Editing a nanobody against an archaeal HTH HARE-type domain

The surface this nanobody covers is built from helices and their connecting loops, where many acidic side chains lie among a few nonpolar ones. It belongs to an HTH HARE-type domain-containing protein from Archaea. All structures and effects on binding described here are computed, so they are presumably reasonable guesses, but none is a measurement.

Target sequence: MTTMPLRGSAFERIRDVVTEHGTGEPLTAREILCLLDESDAHEEFESTHEIATVLGRRAQAGDVTVIRSSPYRYEL

Starting nanobody: EVQLLESGGGEVQPGGSLRLSCAASGFAISSKAMSWYRQAPGKQREWVSIIFKNGFPIYAESVKGRFTISRDNAKNTLYLQMSSLRAEDTAVYYCARFARREKTGNRISFERYWGQGTLVTVKP

At the start, the binder's CDR1 and CDR2 loops meet the target helix that carries R30 to E38. Its CDR3 loop reaches target E20, H21 and D40, and its framework touches target H21, T23 and E25. Every edit is made in the binder, and each design is compared with its parent, the best design up to that point.

Design 1. In CDR1, binder A33 rests against target E38 and forms a backbone hydrogen bond to it. What is the predicted net effect on binding of A33G? Result: A net gain, and this design becomes the parent. Glycine keeps the hydrogen bond without the packing, and binder K53 gains a salt bridge to target D37. Removing the methyl group may let the neighboring loops settle more comfortably against the helix.

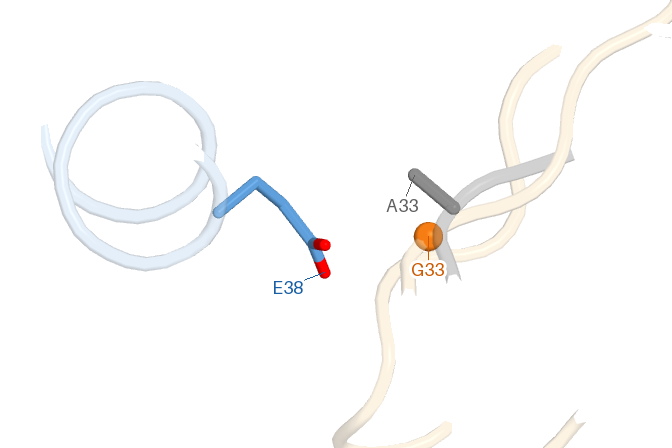
A33G beside target E38, with the old side chain in gray, the new one in orange and target residues in blue. Dashes in these pictures mark polar contacts in a single prediction; only those that persist from model to model count as bonds in the text.

Design 2. In CDR2, binder F52 lies against target C34, L35 and E38. Does F52H cost anything in predicted binding? Result: Yes, some is lost, and the parent stays. Histidine touches target C34, D37 and E38 and hydrogen-bonds to D37, but it leaves L35, while binder K53 stops packing against target E38. The new polar bond probably cannot repay the loss of nonpolar contact.

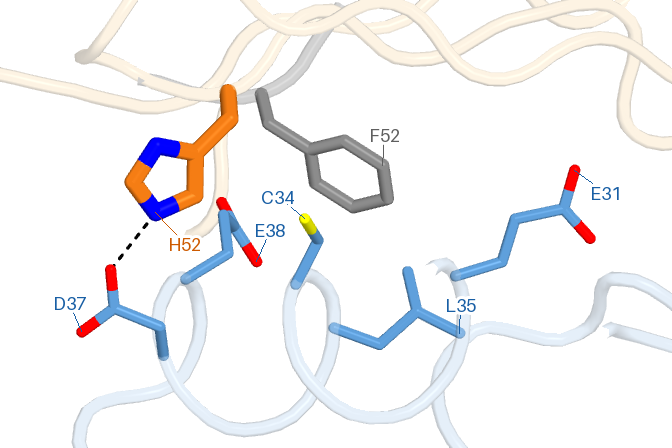
F52H with target E31, C34, L35, D37 and E38.

Design 3. In CDR3, binder R112 hydrogen-bonds to the backbone of target E20. Say whether R112D raises predicted binding. Result: It doesn't; it lowers it sharply. Aspartate finds no lasting contact, and binder F110 trades target V17 for H21. A short carboxylate cannot donate arginine's hydrogen bond and is probably repelled by this acidic region.

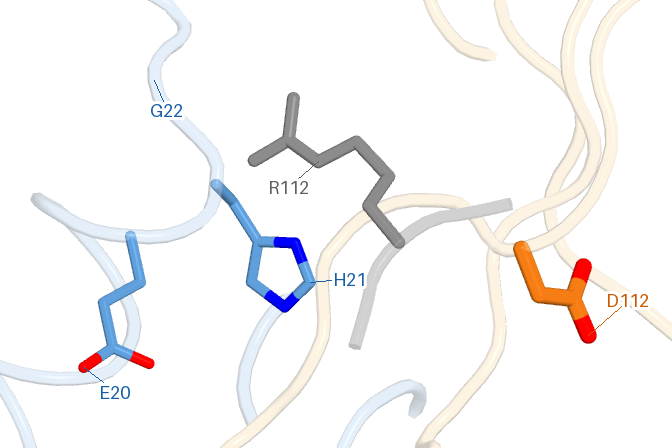
R112D near target E20, H21 and G22.

Design 4. F52L puts a branched aliphatic side chain in place of the ring that covers target C34, L35 and E38. Is modelled binding diminished? Result: Yes, greatly. The binder can no longer be placed reliably on the target, so its new contacts are unknown. The loss suggests that being nonpolar is not enough here and that the broad, flat ring matters.

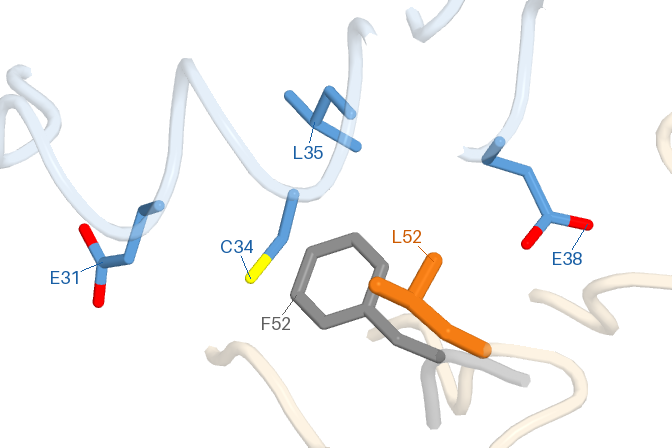
F52L with target E31, C34, L35 and E38.

Design 5. In the parent, CDR2 residue F56 leans on target R30. What net effect on binding is expected from F56L? Result: Essentially none, and the edit is not kept. Leucine only grazes target C34. Since giving up the contact with target R30 costs so little, the ring at this position probably contributes little.

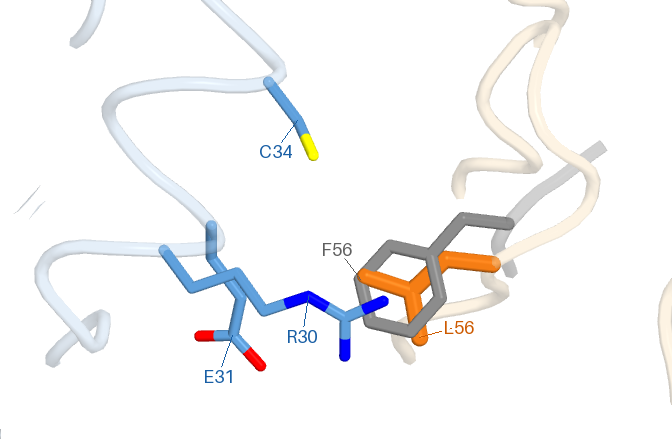
F56L beside target R30, E31 and C34.

Design 6. F52Y adds a hydroxyl to the ring that sits on target C34, L35 and E38. Does it cost anything in computed binding? Result: Yes, there is a loss. Tyrosine keeps all three contacts and hydrogen-bonds to the backbone of target E31, while binder F110 moves from target V17 to H21. Accommodating the hydroxyl may nudge the binder or carry a cost in shed water. As with histidine, an extra hydrogen bond does not make a better design.

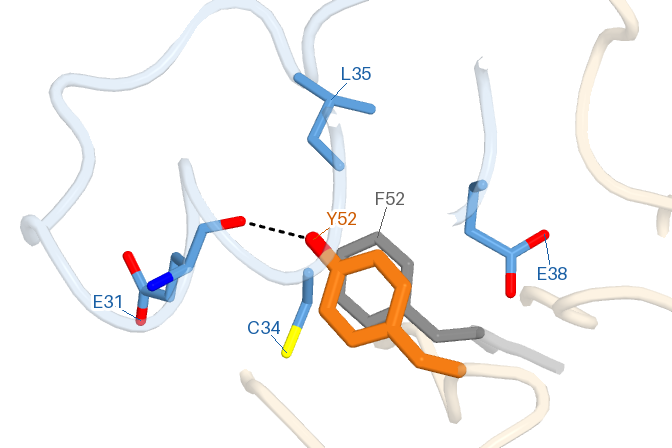
F52Y with target E31, C34, L35 and E38.

Design 7. In CDR2, binder I58 packs against target E31. Say whether I58R is expected to raise binding. Result: It isn't; predicted binding falls steeply. Arginine still touches target E31, forms a salt bridge with it and hydrogen-bonds to the backbone of target P26. However, it also approaches target R73, and binder F56 loses its contact with target R30. Repulsion between the arginines, perhaps with crowding, may outweigh the new bonds.

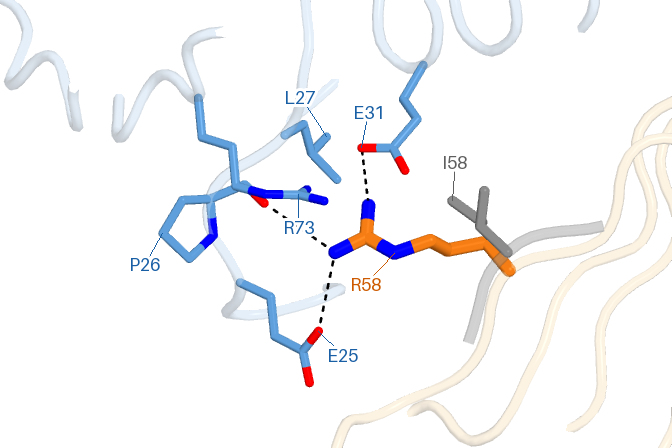
I58R among target E25, P26, L27, E31 and R73.

Design 8. In CDR1, binder K32 only brushes target E38. Is predicted binding diminished in the K32H variant? Result: No, it is about the same, and the parent is retained. Histidine makes an equally faint contact with target E38, which suggests that this position is too peripheral for the exchange to matter.

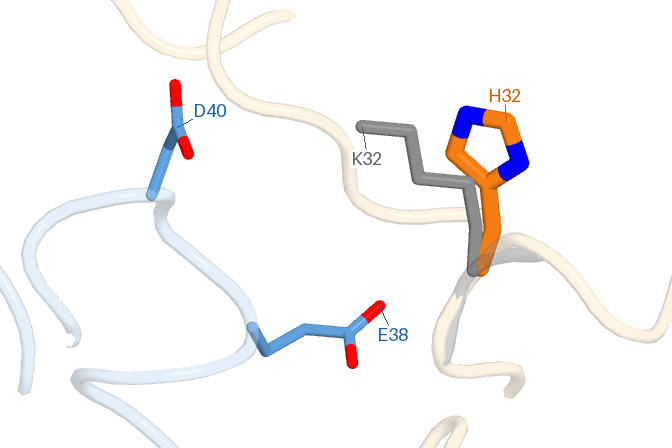
K32H near target E38 and D40.

Design 9. In CDR3, binder F98 touches target H21, binder F110 covers target V17, E20 and S39, and binder R112 bonds to the backbone of target E20. What is the modelled net effect on binding of F98I, F110A and R112Y together? Result: A net loss, with a shift in the binder's position. Isoleucine meets target S39, alanine just reaches target E20, and tyrosine keeps the backbone hydrogen bond. Losing the wide contact of binder F110 is a plausible cause, but the three edits cannot be separated.

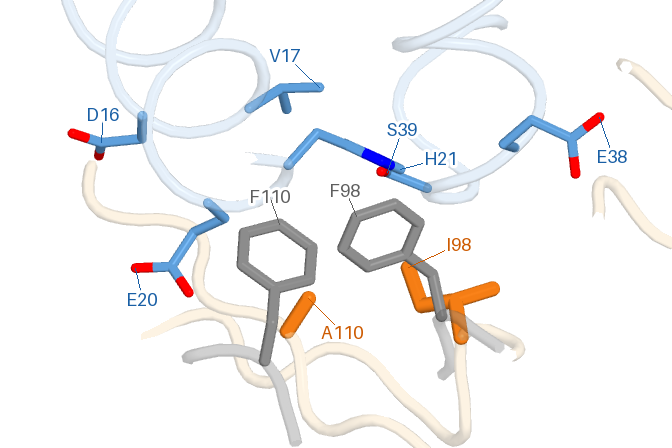
F98I and F110A with target D16, V17, E20, H21, E38 and S39.

Design 10. Binder G33 holds target E38 through a backbone hydrogen bond. Does G33Y cost anything in predicted binding? Result: Yes, it weakens. Tyrosine packs against target H21 and E38 and hydrogen-bonds to H21. Meanwhile, binder K53 loses its salt bridge to target D37, and binder F110 loses target V17. The ring seems to make its own contacts at the expense of the surrounding fit.

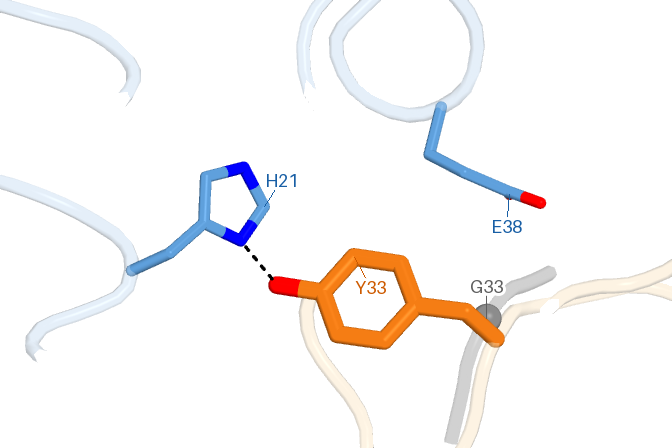
G33Y beside target H21 and E38.

Design 11. Binder F98 rests on target H21. Say whether F98M raises computed binding. Result: It doesn't; it stays about level, and phenylalanine is kept. Methionine touches target H21 and E38. Further along CDR3, binder K103 and R107 meet target L6 and T3 respectively, and the backbones of binder N106 and target L6 form a hydrogen bond. A flexible nonpolar side chain appears adequate here, though the added contacts bring no evident benefit.

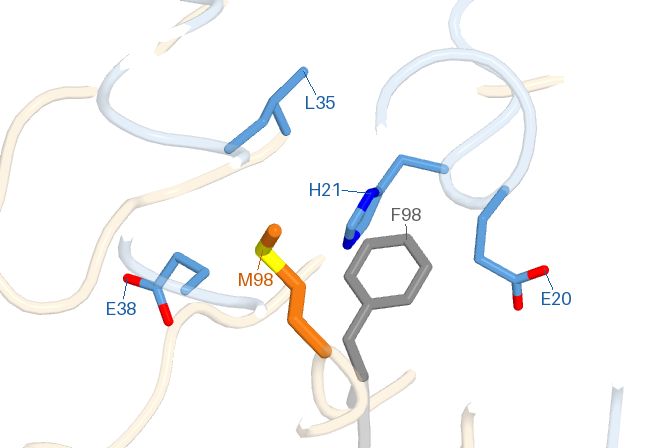
F98M with target E20, H21, L35 and E38.

Design 12. R112F replaces the arginine that hydrogen-bonds to the backbone of target E20. Is predicted binding diminished in this variant? Result: No; it is enhanced, and this design becomes the parent, carrying A33G and R112F. Phenylalanine lies against target E20 and H21. Packing a ring there is probably worth more than a hydrogen bond from a long, flexible side chain that must compete with water.

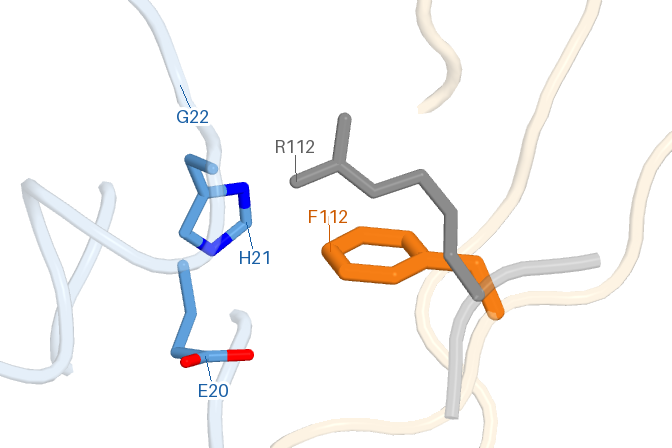
R112F near target E20, H21 and G22.

Design 13. Binder K53 forms a salt bridge with target D37 and meets target E38 through packing and a backbone hydrogen bond. Binder F56 leans on target R30, and binder E111 has no stable contact. What net effect on binding is predicted for K53H, F56D and E111N together? Result: A net gain, and all three pass into the new parent. Histidine gives up the bridge but keeps both contacts with target E38 and adds another hydrogen bond to it. Aspartate forms a salt bridge with target R30, and asparagine remains without a steady partner. Binder F110 gains target H21, while binder F112 loses target E20. Better polar pairing along the helix may explain the gain, but no single edit can be credited.

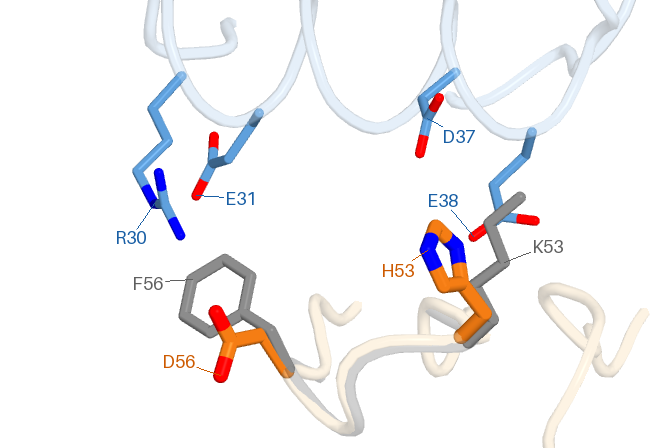
K53H and F56D with target R30, E31, D37 and E38.

Design 14. Binder F110 now covers target V17, E20, H21 and S39 and makes a backbone hydrogen bond to E20. Does F110Y cost anything in modelled binding? Result: No cost; it holds, and the parent is unchanged. Tyrosine keeps the packing except at target H21 and loses the hydrogen bond. Binder Y37 picks up packing against target H21, as does binder F112 against target E20, which may compensate.

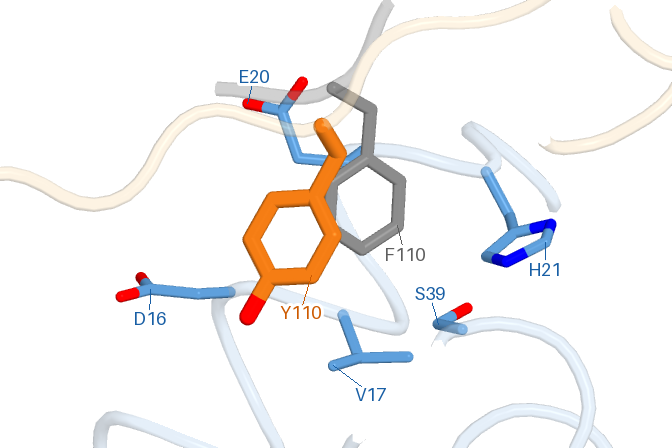
F110Y among target D16, V17, E20, H21 and S39.

Design 15. In CDR3, binder I108 makes only glancing contact with target E20. Say whether I108E raises predicted binding. Result: It doesn't; it lowers it by a wide margin. Glutamate forms a salt bridge with target R13, but binder F110 loses both its backbone hydrogen bond to target E20 and its contact with target H21. Replacing isoleucine may rearrange the loop that positions this ring.

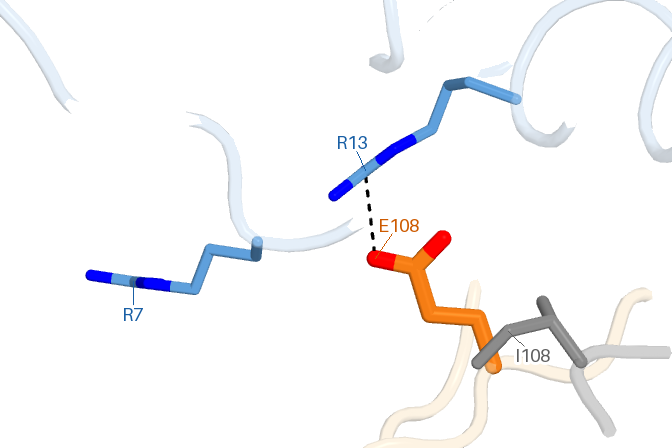
I108E near target R7 and R13.

Design 16. Binder F112 sits against target H21. Is computed binding diminished in the F112Q variant? Result: Yes, severely. Glutamine only skims target E20 and H21, and the binder shifts. Binder F98 leaves target S39 for H21, L35 and E38, and binder F110 loses its backbone hydrogen bond to target E20. The ring at binder position 112 probably helps seat CDR3 in a way that a flexible amide cannot.

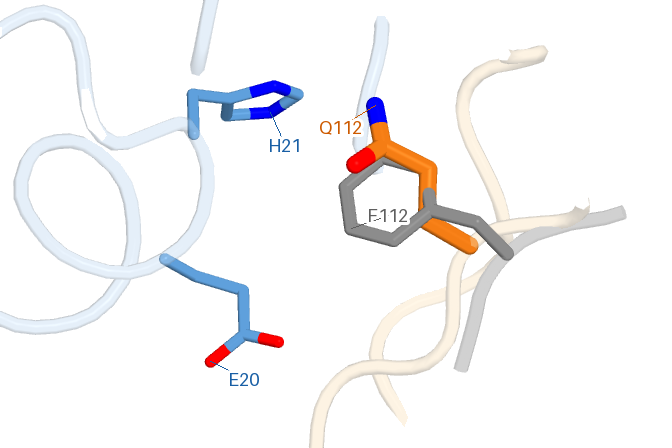
F112Q beside target E20 and H21.

Design 17. In the parent, binder F98 touches target S39, binder R101 forms a salt bridge with target E44, and binder S109 lightly brushes target E20. What is the expected net effect on binding of F98H, R101E and S109D together? Result: A large net loss. No dependable arrangement of the complex emerges, so contacts cannot explain it. Reversing one partner in a salt bridge and adding negative charge near an acidic surface are plausible causes, though no edit is tested alone.

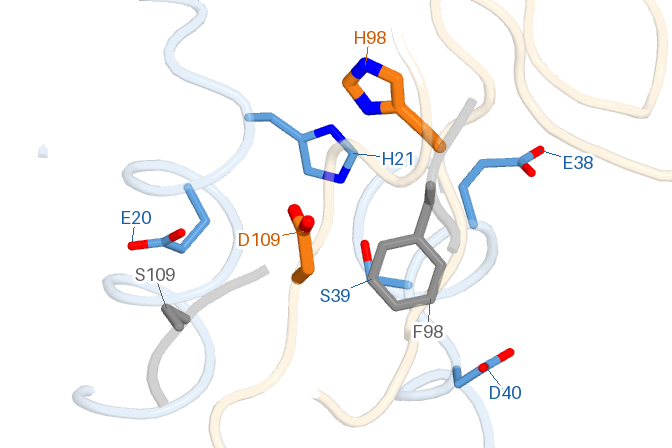
F98H and S109D, with the variant overlaid on the parent's pose, near target E20, H21, E38, S39 and D40.

Design 18. G33S adds a small polar side chain where the binder makes a backbone hydrogen bond to target E38. Does it cost anything in predicted binding? Result: Yes, a great deal. Serine hydrogen-bonds to target D37 instead, and the binder moves. Binder F52 loses target C34 and E38, and binder H53 loses its backbone bond to target E38. Glycine outperforms alanine, tyrosine and serine, so this spot seems to fit best with no side chain, although size alone does not account for serine's large penalty.

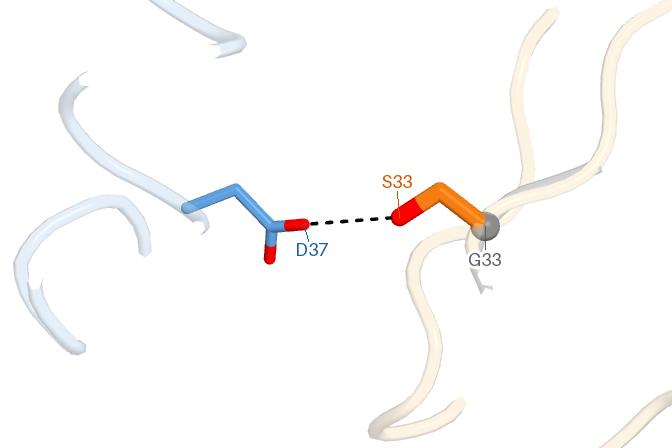
G33S beside target D37, with the parent overlaid on the new pose.

Design 19. I108L exchanges the isoleucine that grazes target E20 for its isomer. Say whether this raises modelled binding. Result: It doesn't; it lowers it, and the parent stays. Leucine packs against target D16, a contact that does not explain the loss. Since glutamate also fares worse here, isoleucine's branching next to the backbone may help shape the loop.

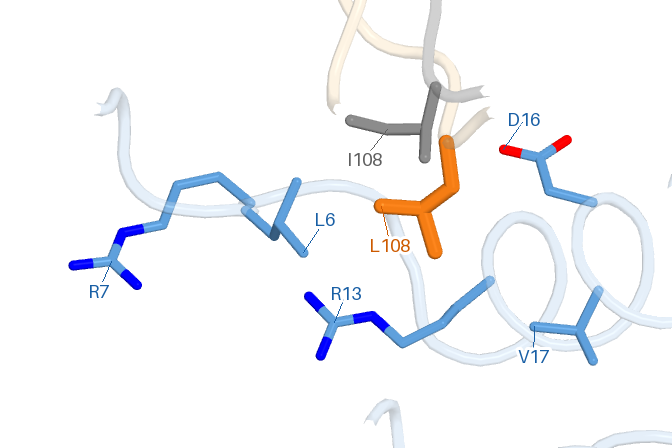
I108L with target L6, R7, R13, D16 and V17.

The best design overall is design 13, which carries A33G, K53H, F56D, E111N and R112F. It is predicted to bind far better than the starting nanobody, and confidence in its modelled interface is moderate.

Final nanobody: EVQLLESGGGEVQPGGSLRLSCAASGFAISSKGMSWYRQAPGKQREWVSIIFHNGDPIYAESVKGRFTISRDNAKNTLYLQMSSLRAEDTAVYYCARFARREKTGNRISFNFYWGQGTLVTVKP

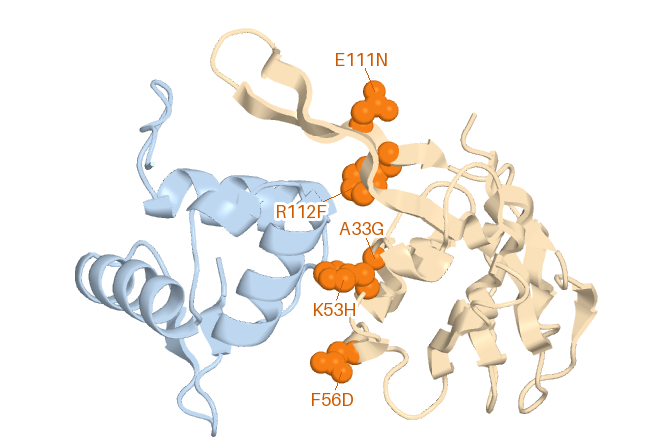
The whole final complex, with the target in pale blue, the binder in pale orange and the side chains that differ from the start as orange spheres.

Along the target helix from R30 to E38, the predictions favor a close fit by CDR1 and CDR2. Binder position 33 does best as glycine, bonded through its backbone to target E38. Position 52 calls for phenylalanine over target C34, L35 and E38, with polar rings and leucine all falling short. Position 58 favors isoleucine over arginine against target E31. Binder H53, bonded to target E38, and binder D56, paired with target R30, are supported only as a set with binder N111.

Around target V17, E20 and H21, the predictions favor aromatic rings from CDR3: phenylalanine or tyrosine at binder position 110 and phenylalanine at 112. Isoleucine is preferred at 108 despite its faint contact. Binder position 98 accepts phenylalanine or methionine, and 32 in CDR1 accepts lysine or histidine. The final model also pairs binder R101 with target E44 and sets framework residues Y37, W47 and E61 along target H21 to E25, though none of these binder residues is edited on its own.

The predictions argue against adding a side chain at binder position 33, placing aspartate or glutamine at 112, or bringing positive charge close to target R73. Every design that adds an acidic residue to CDR3 is also predicted to bind far worse. On this surface, a new hydrogen bond or salt bridge tends to be a poor trade when it disturbs the packing of binder F52 or F110, or the backbone bonds to target E20 and E38.